Interviewer: The surface this binder covers is a group of helices and adjoining loops on an anti-sigma factor antagonist, where hydrophobic side chains lie among polar and charged ones.

The target sequence is: MDRQHIGSAQPARLRVEVRTVDGRSELLIPVGELDHHTAELLRAPLDSALDAGRSRLVVDCSGLGFCDSTGLNVLLGARLRADAAGGGVHLVAMRPAVARVFHITGAEAVFTLHDTLGTALPG

The starting minibinder, 76 residues long, is: SNSSSERSISLAFFIFLLKNIAKRAEEENDPDLKEFAKRLYKRVEENADIDDEEVLIALMEDLLNAFLRKVAAEAQ

The two are predicted to dock like this:
């Protein structure tokens, strides 16, 4: 064992893949759980896309196993910025667990939801 | 710093989430949602001596997020 603290090297419970779709659109693919421990891992690439002028943000939720109030707040912050820039945030392929959280919190009315990527992607 | 202004925006969103959970509790006649509302009031009462709104909200958010994790697990 070469580490000073064995438990501190745990892998992140969230990974976010980012793919530029076009000059205005970005696809973000979170895999894992979005909560207060992992929220920055999604907030940072959302902010980077917005800073680069990409105001249409598509979040593929098919690999997202959980989202808590901190995760909802990250998504809301991105929506507000994207809307202000003339775009928006599109959430795609929510699993039942996350969809139930969105339903009981009222978040489903705050975001544009899609069943498939085809309806969320431009063109 | 600007923590209090950012906290105010987060407080408004937190209140939005709680109001919607209460609304869904009545609409669905859902005992788990109703029980969560009772636990929230009880936690406020148990921490009535806390003056700092930010500390109180942090405690309430822990309760909310524990509940959301339970809801998500049951919906799988």
């Amino acid at each position: 064992m070469d580490r000073q603290h064995i438990g501190s090297a745990q892998p992140a419970r969230l990974r976010v893949e980012v793919r530029t779709v076009d000059g205005r659109s970005e696809l973000l693919i979170p895999v894992g759980e979005l909560d207060h421990h992992t929220a920055e891992l999604l907030r940072a690439p959302l902010d980077s896309a917005l800073d680069a002028g990409r105001s249409r943000l598509v979040v593929d939720c098919s690999g997202l196993g959980f989202c808590d109030s901190t995760g909802l707040n990250v998504l809301l912050g991105a929506r507000l910025r994207a809307d202000a820039a003339g775009g928006g945030v599109h959430l795609v392929a929510m699993r039942p667990a996350v969809a139930r959280v969105f339903h009981i919190t009222g978040a489903e009315a705050v975001f544009t939801l899609h069943d498939t990527l085809g309806t969320a992607l431009p063109g | 710093s600007n923590s209090s202004s950012e906290r105010s925006i987060s407080l408004a969103f937190f209140i939005f989430l709680l109001k919607n959970i209460a609304k869904r509790a009545e609409e669905e006649n859902d005992p788990d949602l109703k029980e969560f509302a009772k636990r929230l009031y009880k936690r406020v009462e148990e921490n009535a001596d806390i003056d700092d709104e930010e500390v109180l909200i942090a405690l309430m958010e822990d309760l909310l997020n524990a509940f959301l994790r339970k809801v998500a697990a049951e919906a799988q």

How do they meet?

Designer: The binder's first helix lies against target L72, N73, L76 and the stretch from H103 to G106. Its third helix covers target F66, D68, S69 and V101, and its second touches target I104. Every structure and binding effect here is a computed estimate, not a measurement. Each candidate is compared with the parent, the best design so far.

Interviewer: Would the binder be expected to bind better or worse after E28K and N65F?

Designer: Worse, by the prediction. In the first helix, lysine 28 replaces a salt bridge to target R100 with a like charge. In the third, phenylalanine 65 reaches target D35, H36 and F66 but gives up hydrogen bonding to S69. Either change could be responsible.

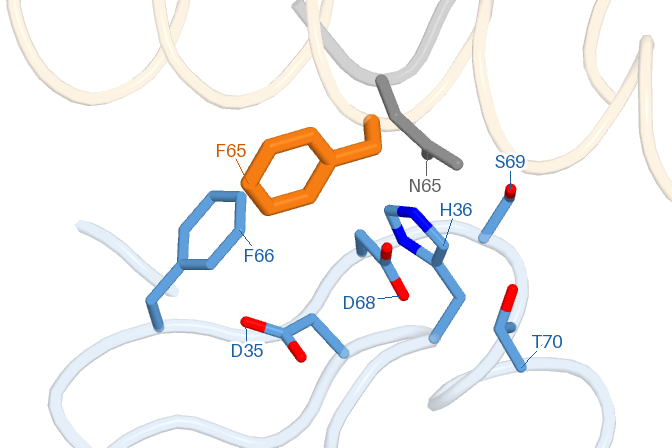
N65F near target H36, F66, D68 and S69, with the old side chain gray, the new one orange and target residues blue. The close-ups each come from a single predicted structure, whose polar contacts are dashed; only those that persist from model to model count as bonds in the text.

Interviewer: Is the candidate with S3E and F14Y worth pursuing for binding?

Designer: Yes, it is predicted to bind better, and becomes the parent. Position 3 makes no lasting contact either way. Neither does phenylalanine 14, whereas tyrosine rests against target S69 and N73. Its hydroxyl may suit that polar patch, though the mutations aren't tested separately. Binder N65 also gains hydrogen bonds to target D68 and T70.

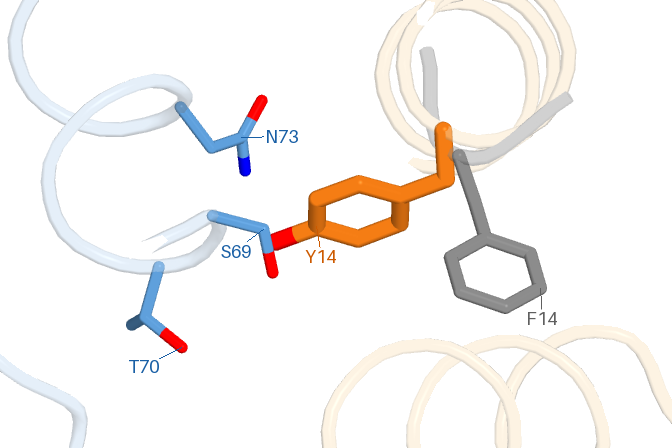
F14Y beside target S69, T70 and N73.

Interviewer: Describe the change in predicted affinity from L33I and L68S.

Designer: Predicted affinity falls. Isoleucine 33, in the second helix, only grazes target I104, where leucine packs. Serine 68, in the third, keeps target D68 and V101 but loses S69 and T105. A small polar side chain probably underfills this site.

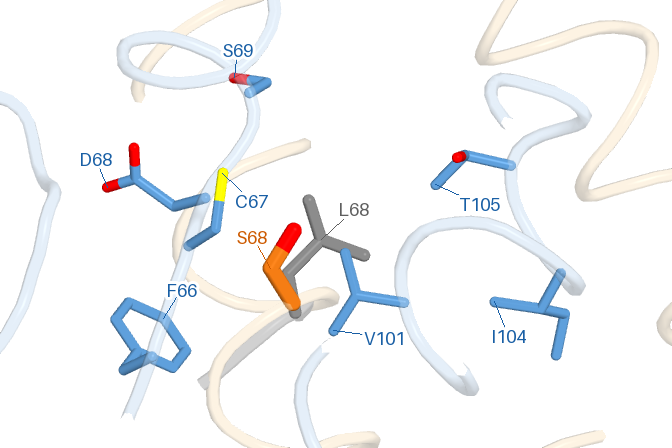
L68S among target D68, S69, V101 and T105.

Interviewer: Is predicted binding better or worse after R24Q and L68M?

Designer: Neither, it should be similar, so the parent stays. Glutamine 24 loses the salt bridge to target E108 but still hydrogen-bonds to H103 and lies against I104. Methionine 68 keeps leucine's contacts, suggesting that a flexible hydrophobic replacement fits.

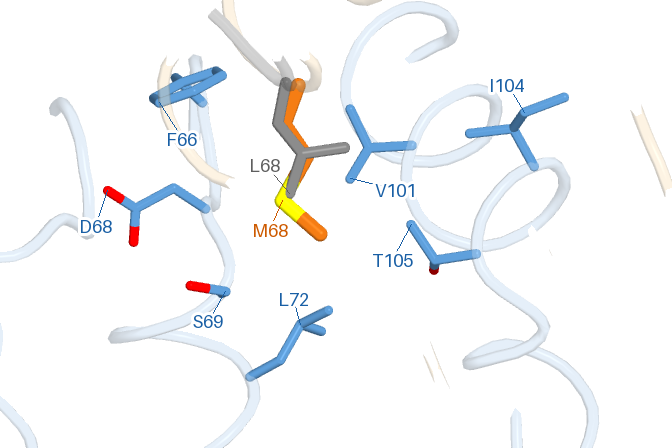
L68M with target D68, S69, V101 and T105.

Interviewer: Is combining F13I, L17A and E28D worthwhile?

Designer: No, it is predicted to bind far worse. The smaller side chains at 13 and 17 both lose target L72, and alanine also loses S69. Aspartate 28 trades the salt bridge with target R100 for a hydrogen bond to H103. Thinner hydrophobic packing along the first helix is a plausible cause.

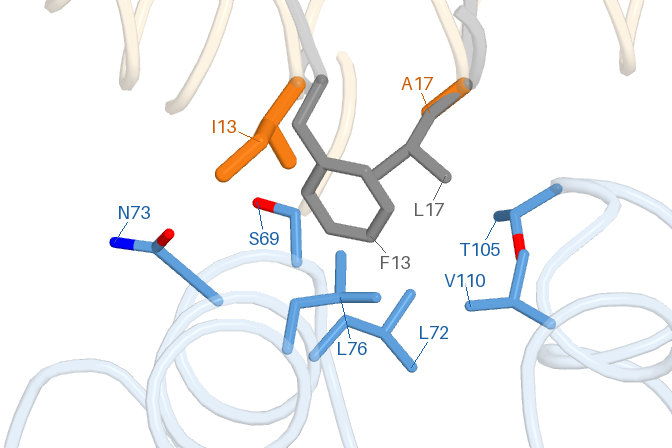
F13I and L17A facing target S69, L72, L76 and T105.

Interviewer: What happens to predicted affinity with Y14L and R69F?

Designer: It holds steady, and neither mutation is kept. Leucine 14 loses touch with the target. Phenylalanine 69 stays against target F66, giving up salt bridges to E33 and D35 but also removing a like charge near R13. That relief, and a salt bridge gained between binder D30 and target R100, may offset the losses.

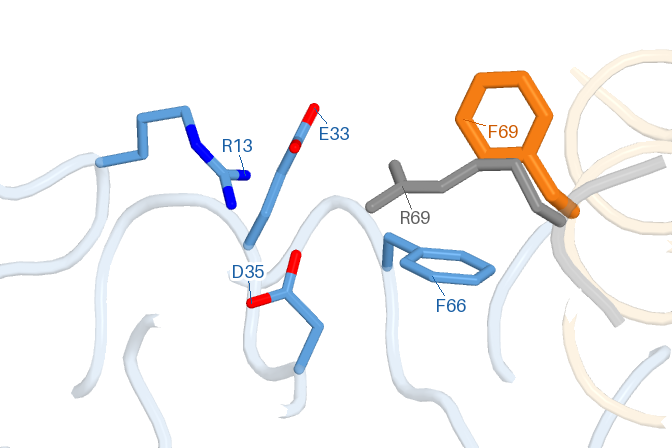
R69F near target R13, E33, D35 and F66.

Interviewer: Would S10F, N20H and R24F make modelled binding better or worse?

Designer: Worse, apparently. Phenylalanine 10 cannot make serine's hydrogen bond to target N73, while histidine 20 keeps the same neighbors. Phenylalanine 24 still packs but loses its polar links to target H103 and E108, and binder E28 loses its salt bridge. Packing alone seems a poor substitute here.

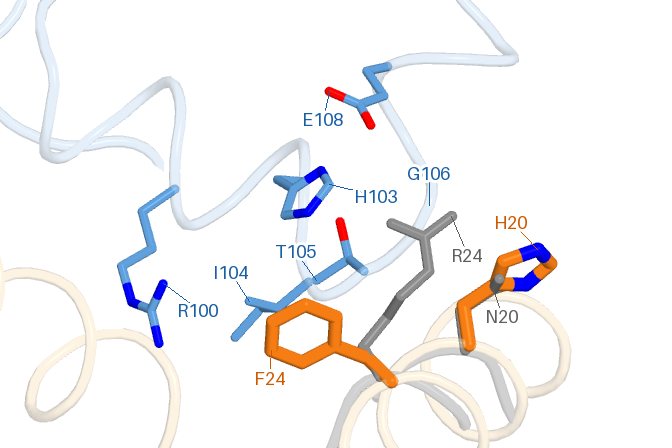
R24F and N20H alongside target H103, I104, T105 and G106.

Interviewer: Is a candidate carrying Y14Q, R24Y and L68M worth pursuing?

Designer: No, its predicted binding is much weaker. Glutamine 14 leaves target S69 and N73, and tyrosine 24 loses arginine's hydrogen bonding and salt bridge. Methionine 68 keeps its neighbors and adds target L72. Since earlier candidates tolerate L68M and lost contact at 14, I suspect the ring at 24, which again coincides with binder E28 losing target R100.

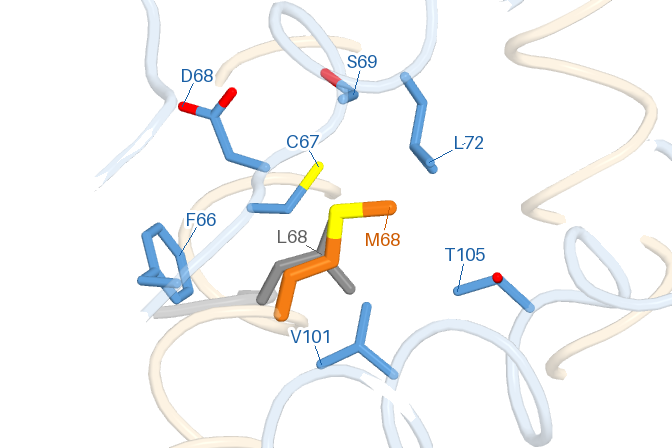
L68M surrounded by target D68, S69, L72, V101 and T105.

Interviewer: How does predicted affinity respond to I9V, N65R and A72G?

Designer: It drops. Position 9 only brushes the target either way. Arginine 65 gains a salt bridge to target D68 and a hydrogen bond to H36, but abandons asparagine's bonds to S69 and T70. Glycine 72 loses target F66 and may also loosen its own helix.

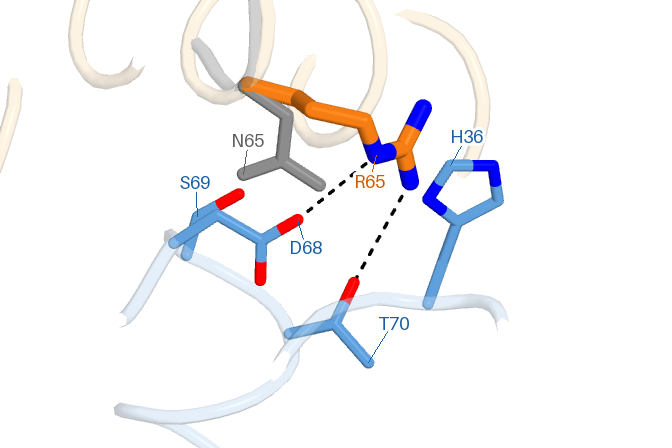
N65R beside target H36, D68, S69 and T70.

Interviewer: Should we expect better or worse binding from E28Y and E61T?

Designer: Worse, in the model. Tyrosine 28 hydrogen-bonds to target H103 but has no charge to pair with R100. Position 61 stays at the fringe of target S69 and T70, so the lost salt bridge is the likelier explanation, along with reduced packing by binder Y14, L17 and L33.

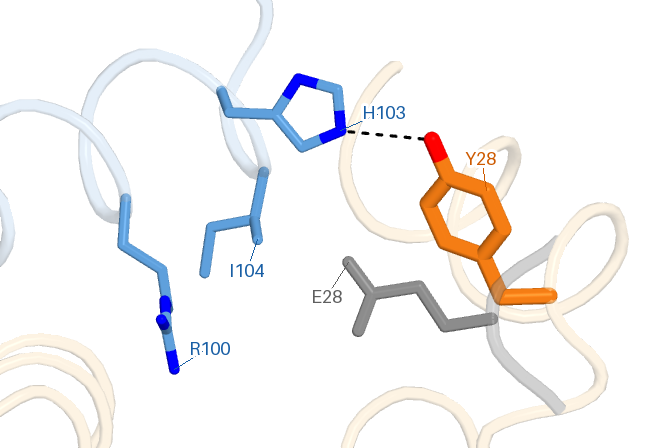
E28Y near target R100, H103 and I104.

Interviewer: Are S10T, L17M and A25V worth taking forward?

Designer: Yes, predicted binding improves, making this the parent. Threonine 10 keeps the hydrogen bond to target N73 and adds packing, plausibly through its extra methyl group. Methionine 17 covers target S69, L72 and T105 as leucine does, and position 25 still only skims I104. Binder E61 and F67 gain packing against target T70 and I104, respectively. No single mutation can claim the gain.

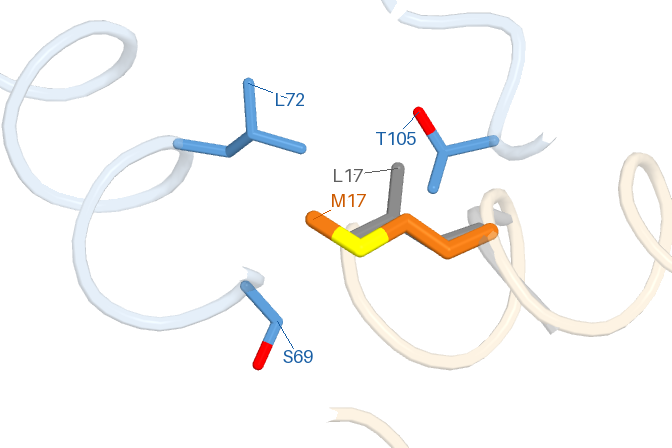
L17M against target S69, L72 and T105.

Interviewer: Describe the effect of T10N and I21M on predicted affinity.

Designer: It falls sharply. Asparagine 10 loses threonine's hydrogen bond and close fit to target N73. Methionine 21 retains the backbone hydrogen bond with target I104 but no longer packs there. Both sites may prefer compact side chains that branch near the backbone.

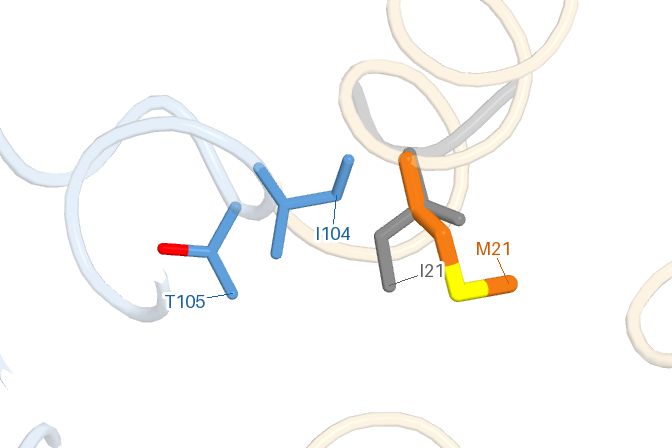
I21M next to target I104 and T105.

Interviewer: Would predicted binding be better or worse after E28Y and L68K?

Designer: Far worse. The model cannot place this candidate reliably, so its contacts are unknown. In the parent, E28 pairs with target R100 and L68 nestles against target V101 and T105. Removing that pairing while burying a charge is presumably costly.

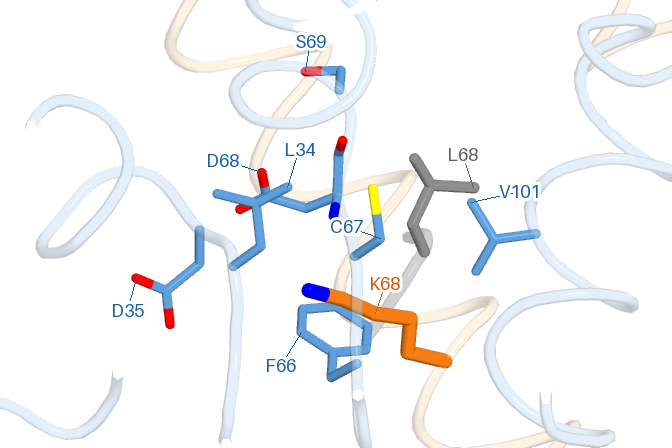
L68K, overlaid on the parent's pose, with target F66, D68, S69 and V101.

Interviewer: Is R24K with A75M worth pursuing?

Designer: Not for binding, which is predicted to be about the same. Lysine 24 keeps arginine's packing against target H103 and I104 without its hydrogen bond to the H103 backbone. Methionine 75, at the end of the third helix, extends from target R100 to P96 and A97, with no evident net benefit.

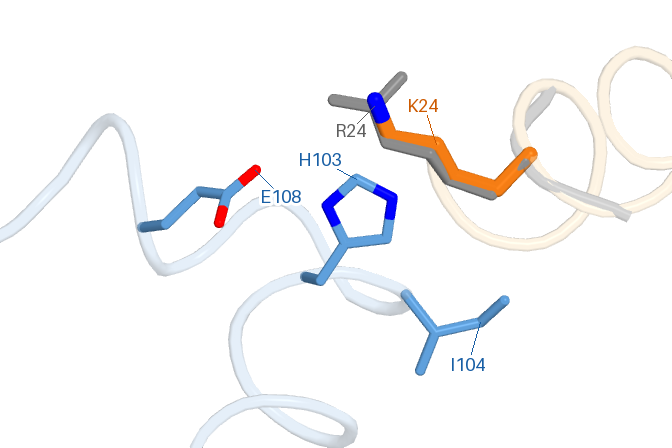
R24K beside target H103, I104 and E108.

Interviewer: How does predicted affinity change with F13I, M17E and A72R?

Designer: It declines. Isoleucine 13 keeps only target L76. Glutamate 17 hydrogen-bonds to target S69 but loses L72, bringing charge toward a hydrophobic patch. Arginine 72 gains a salt bridge to target E33 while binder R69 loses its own, so that probably compensates little.

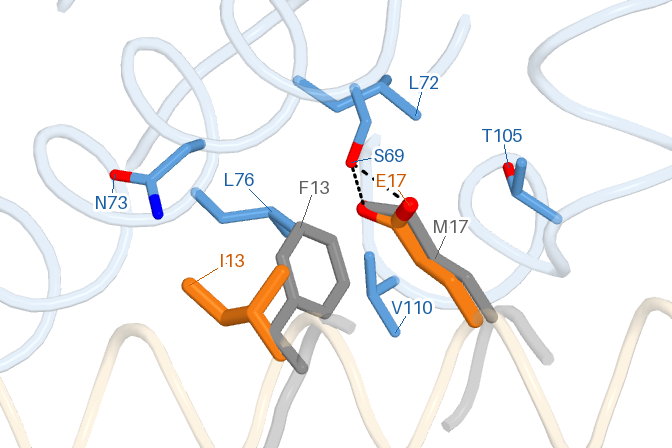
M17E and F13I facing target S69, L72, N73 and L76.

Interviewer: Is binding expected to be better or worse with F16N, L33F and E61D?

Designer: Worse, the prediction says. Asparagine 16 gives up the ring's contact with target G106 and V110. Phenylalanine 33 still meets target I104, and the shorter aspartate 61 keeps target T70 but switches hydrogen bonding from H36 to S69. Lost hydrophobic cover may matter most, as binder F13 also slips off target L72.

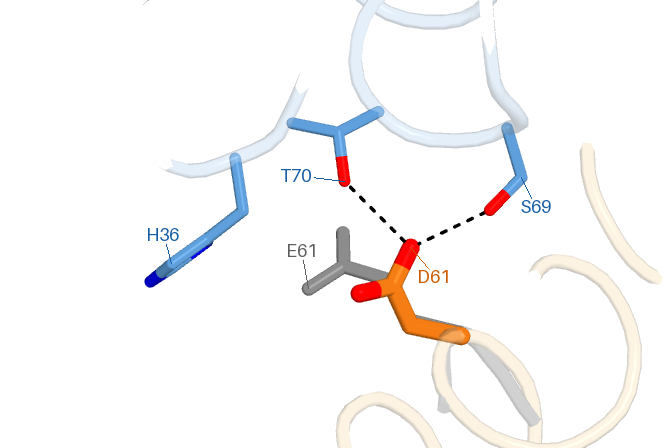
E61D near target H36, S69 and T70.

Interviewer: Is there reason to pursue S8K, R24K and P31K?

Designer: Not for predicted binding, which stays similar. Positions 8 and 31 have no persistent target contact before or after. Lysine 24 again preserves packing against target H103 and I104, suggesting that arginine's hydrogen bond is dispensable.

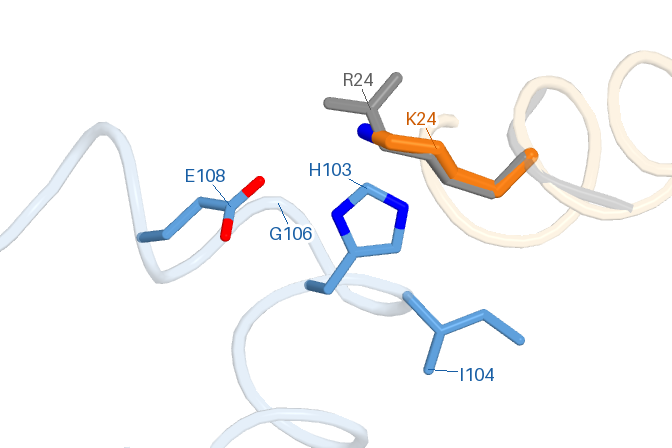
R24K with target H103, I104, G106 and E108.

Interviewer: Describe what F13L, I21F and L68Q do to predicted affinity.

Designer: It falls steeply, and no dependable arrangement of the complex emerges. In the parent, these positions supply hydrophobic packing against target L72, I104 and V101, respectively. Shrinking the first, enlarging the second and making the third polar could spoil the fit, but there are no new contacts to confirm that.

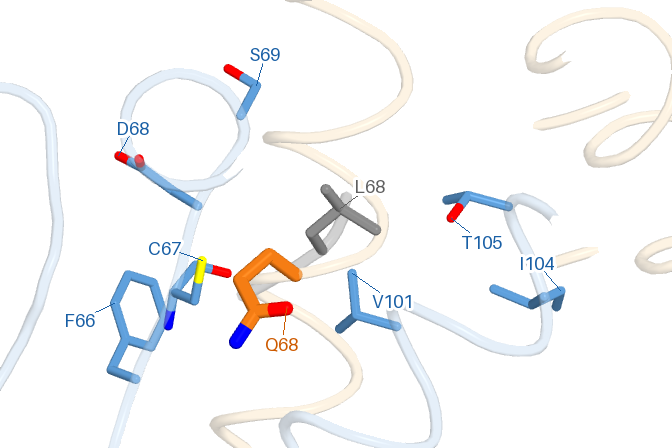
L68Q among target F66, D68, V101 and T105.

Interviewer: Would S5I and A12N leave predicted binding better or worse?

Designer: Neither, it should be much the same. Both sit in the first helix, and neither the old nor the new side chains consistently reach the target.

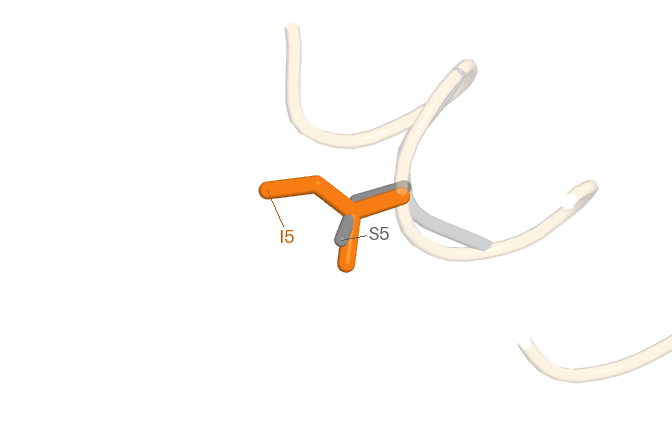
S5I, with no target residue close enough to draw.

Interviewer: Which design comes out best overall?

Designer: The one carrying S3E, S10T, F14Y, L17M and A25V. It is predicted to bind better than the start, with a confidently modelled interface.

Its sequence is: SNESSERSITLAFYIFMLKNIAKRVEEENDPDLKEFAKRLYKRVEENADIDDEEVLIALMEDLLNAFLRKVAAEAQ

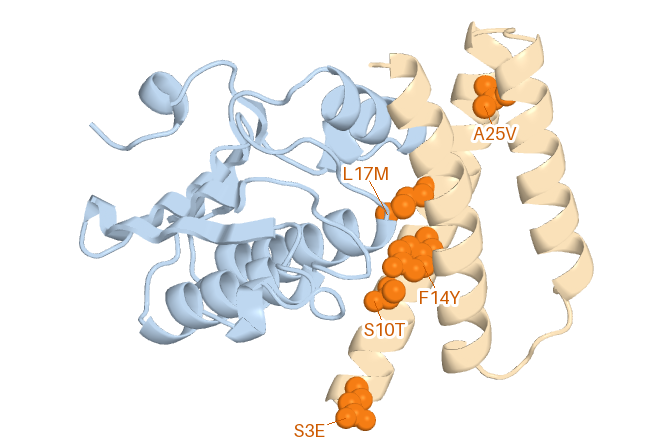
The whole final complex, with the target pale blue, the binder pale orange and side chains that differ from the start as orange spheres.

Interviewer: What does this target want from a binder?

Designer: The predictions favor a hydrophobic center with well-placed polar contacts around it, though each preference is inferred from mutations made in groups. On the binder's first helix, that means phenylalanine at 13 and methionine or leucine at 17 over target L72, phenylalanine at 16 against target V110, and isoleucine at 21 against target I104. On the third, it means leucine at 68, or possibly methionine, against target V101 and T105.

Around that center, they favor a small hydroxyl side chain at 10 for target N73, glutamate at 28 for target R100, and asparagine at 65 for target D68, S69 and T70. Tyrosine at 14 accompanies a gain but seems replaceable, and position 24 accepts arginine, lysine or glutamine.

They argue against rings at 24, small or polar residues at 68, and trimming or adding polarity to the first helix's hydrophobic face. A new salt bridge or broader contact offers no assurance of better predicted binding when existing packing or hydrogen bonds are given up alongside it.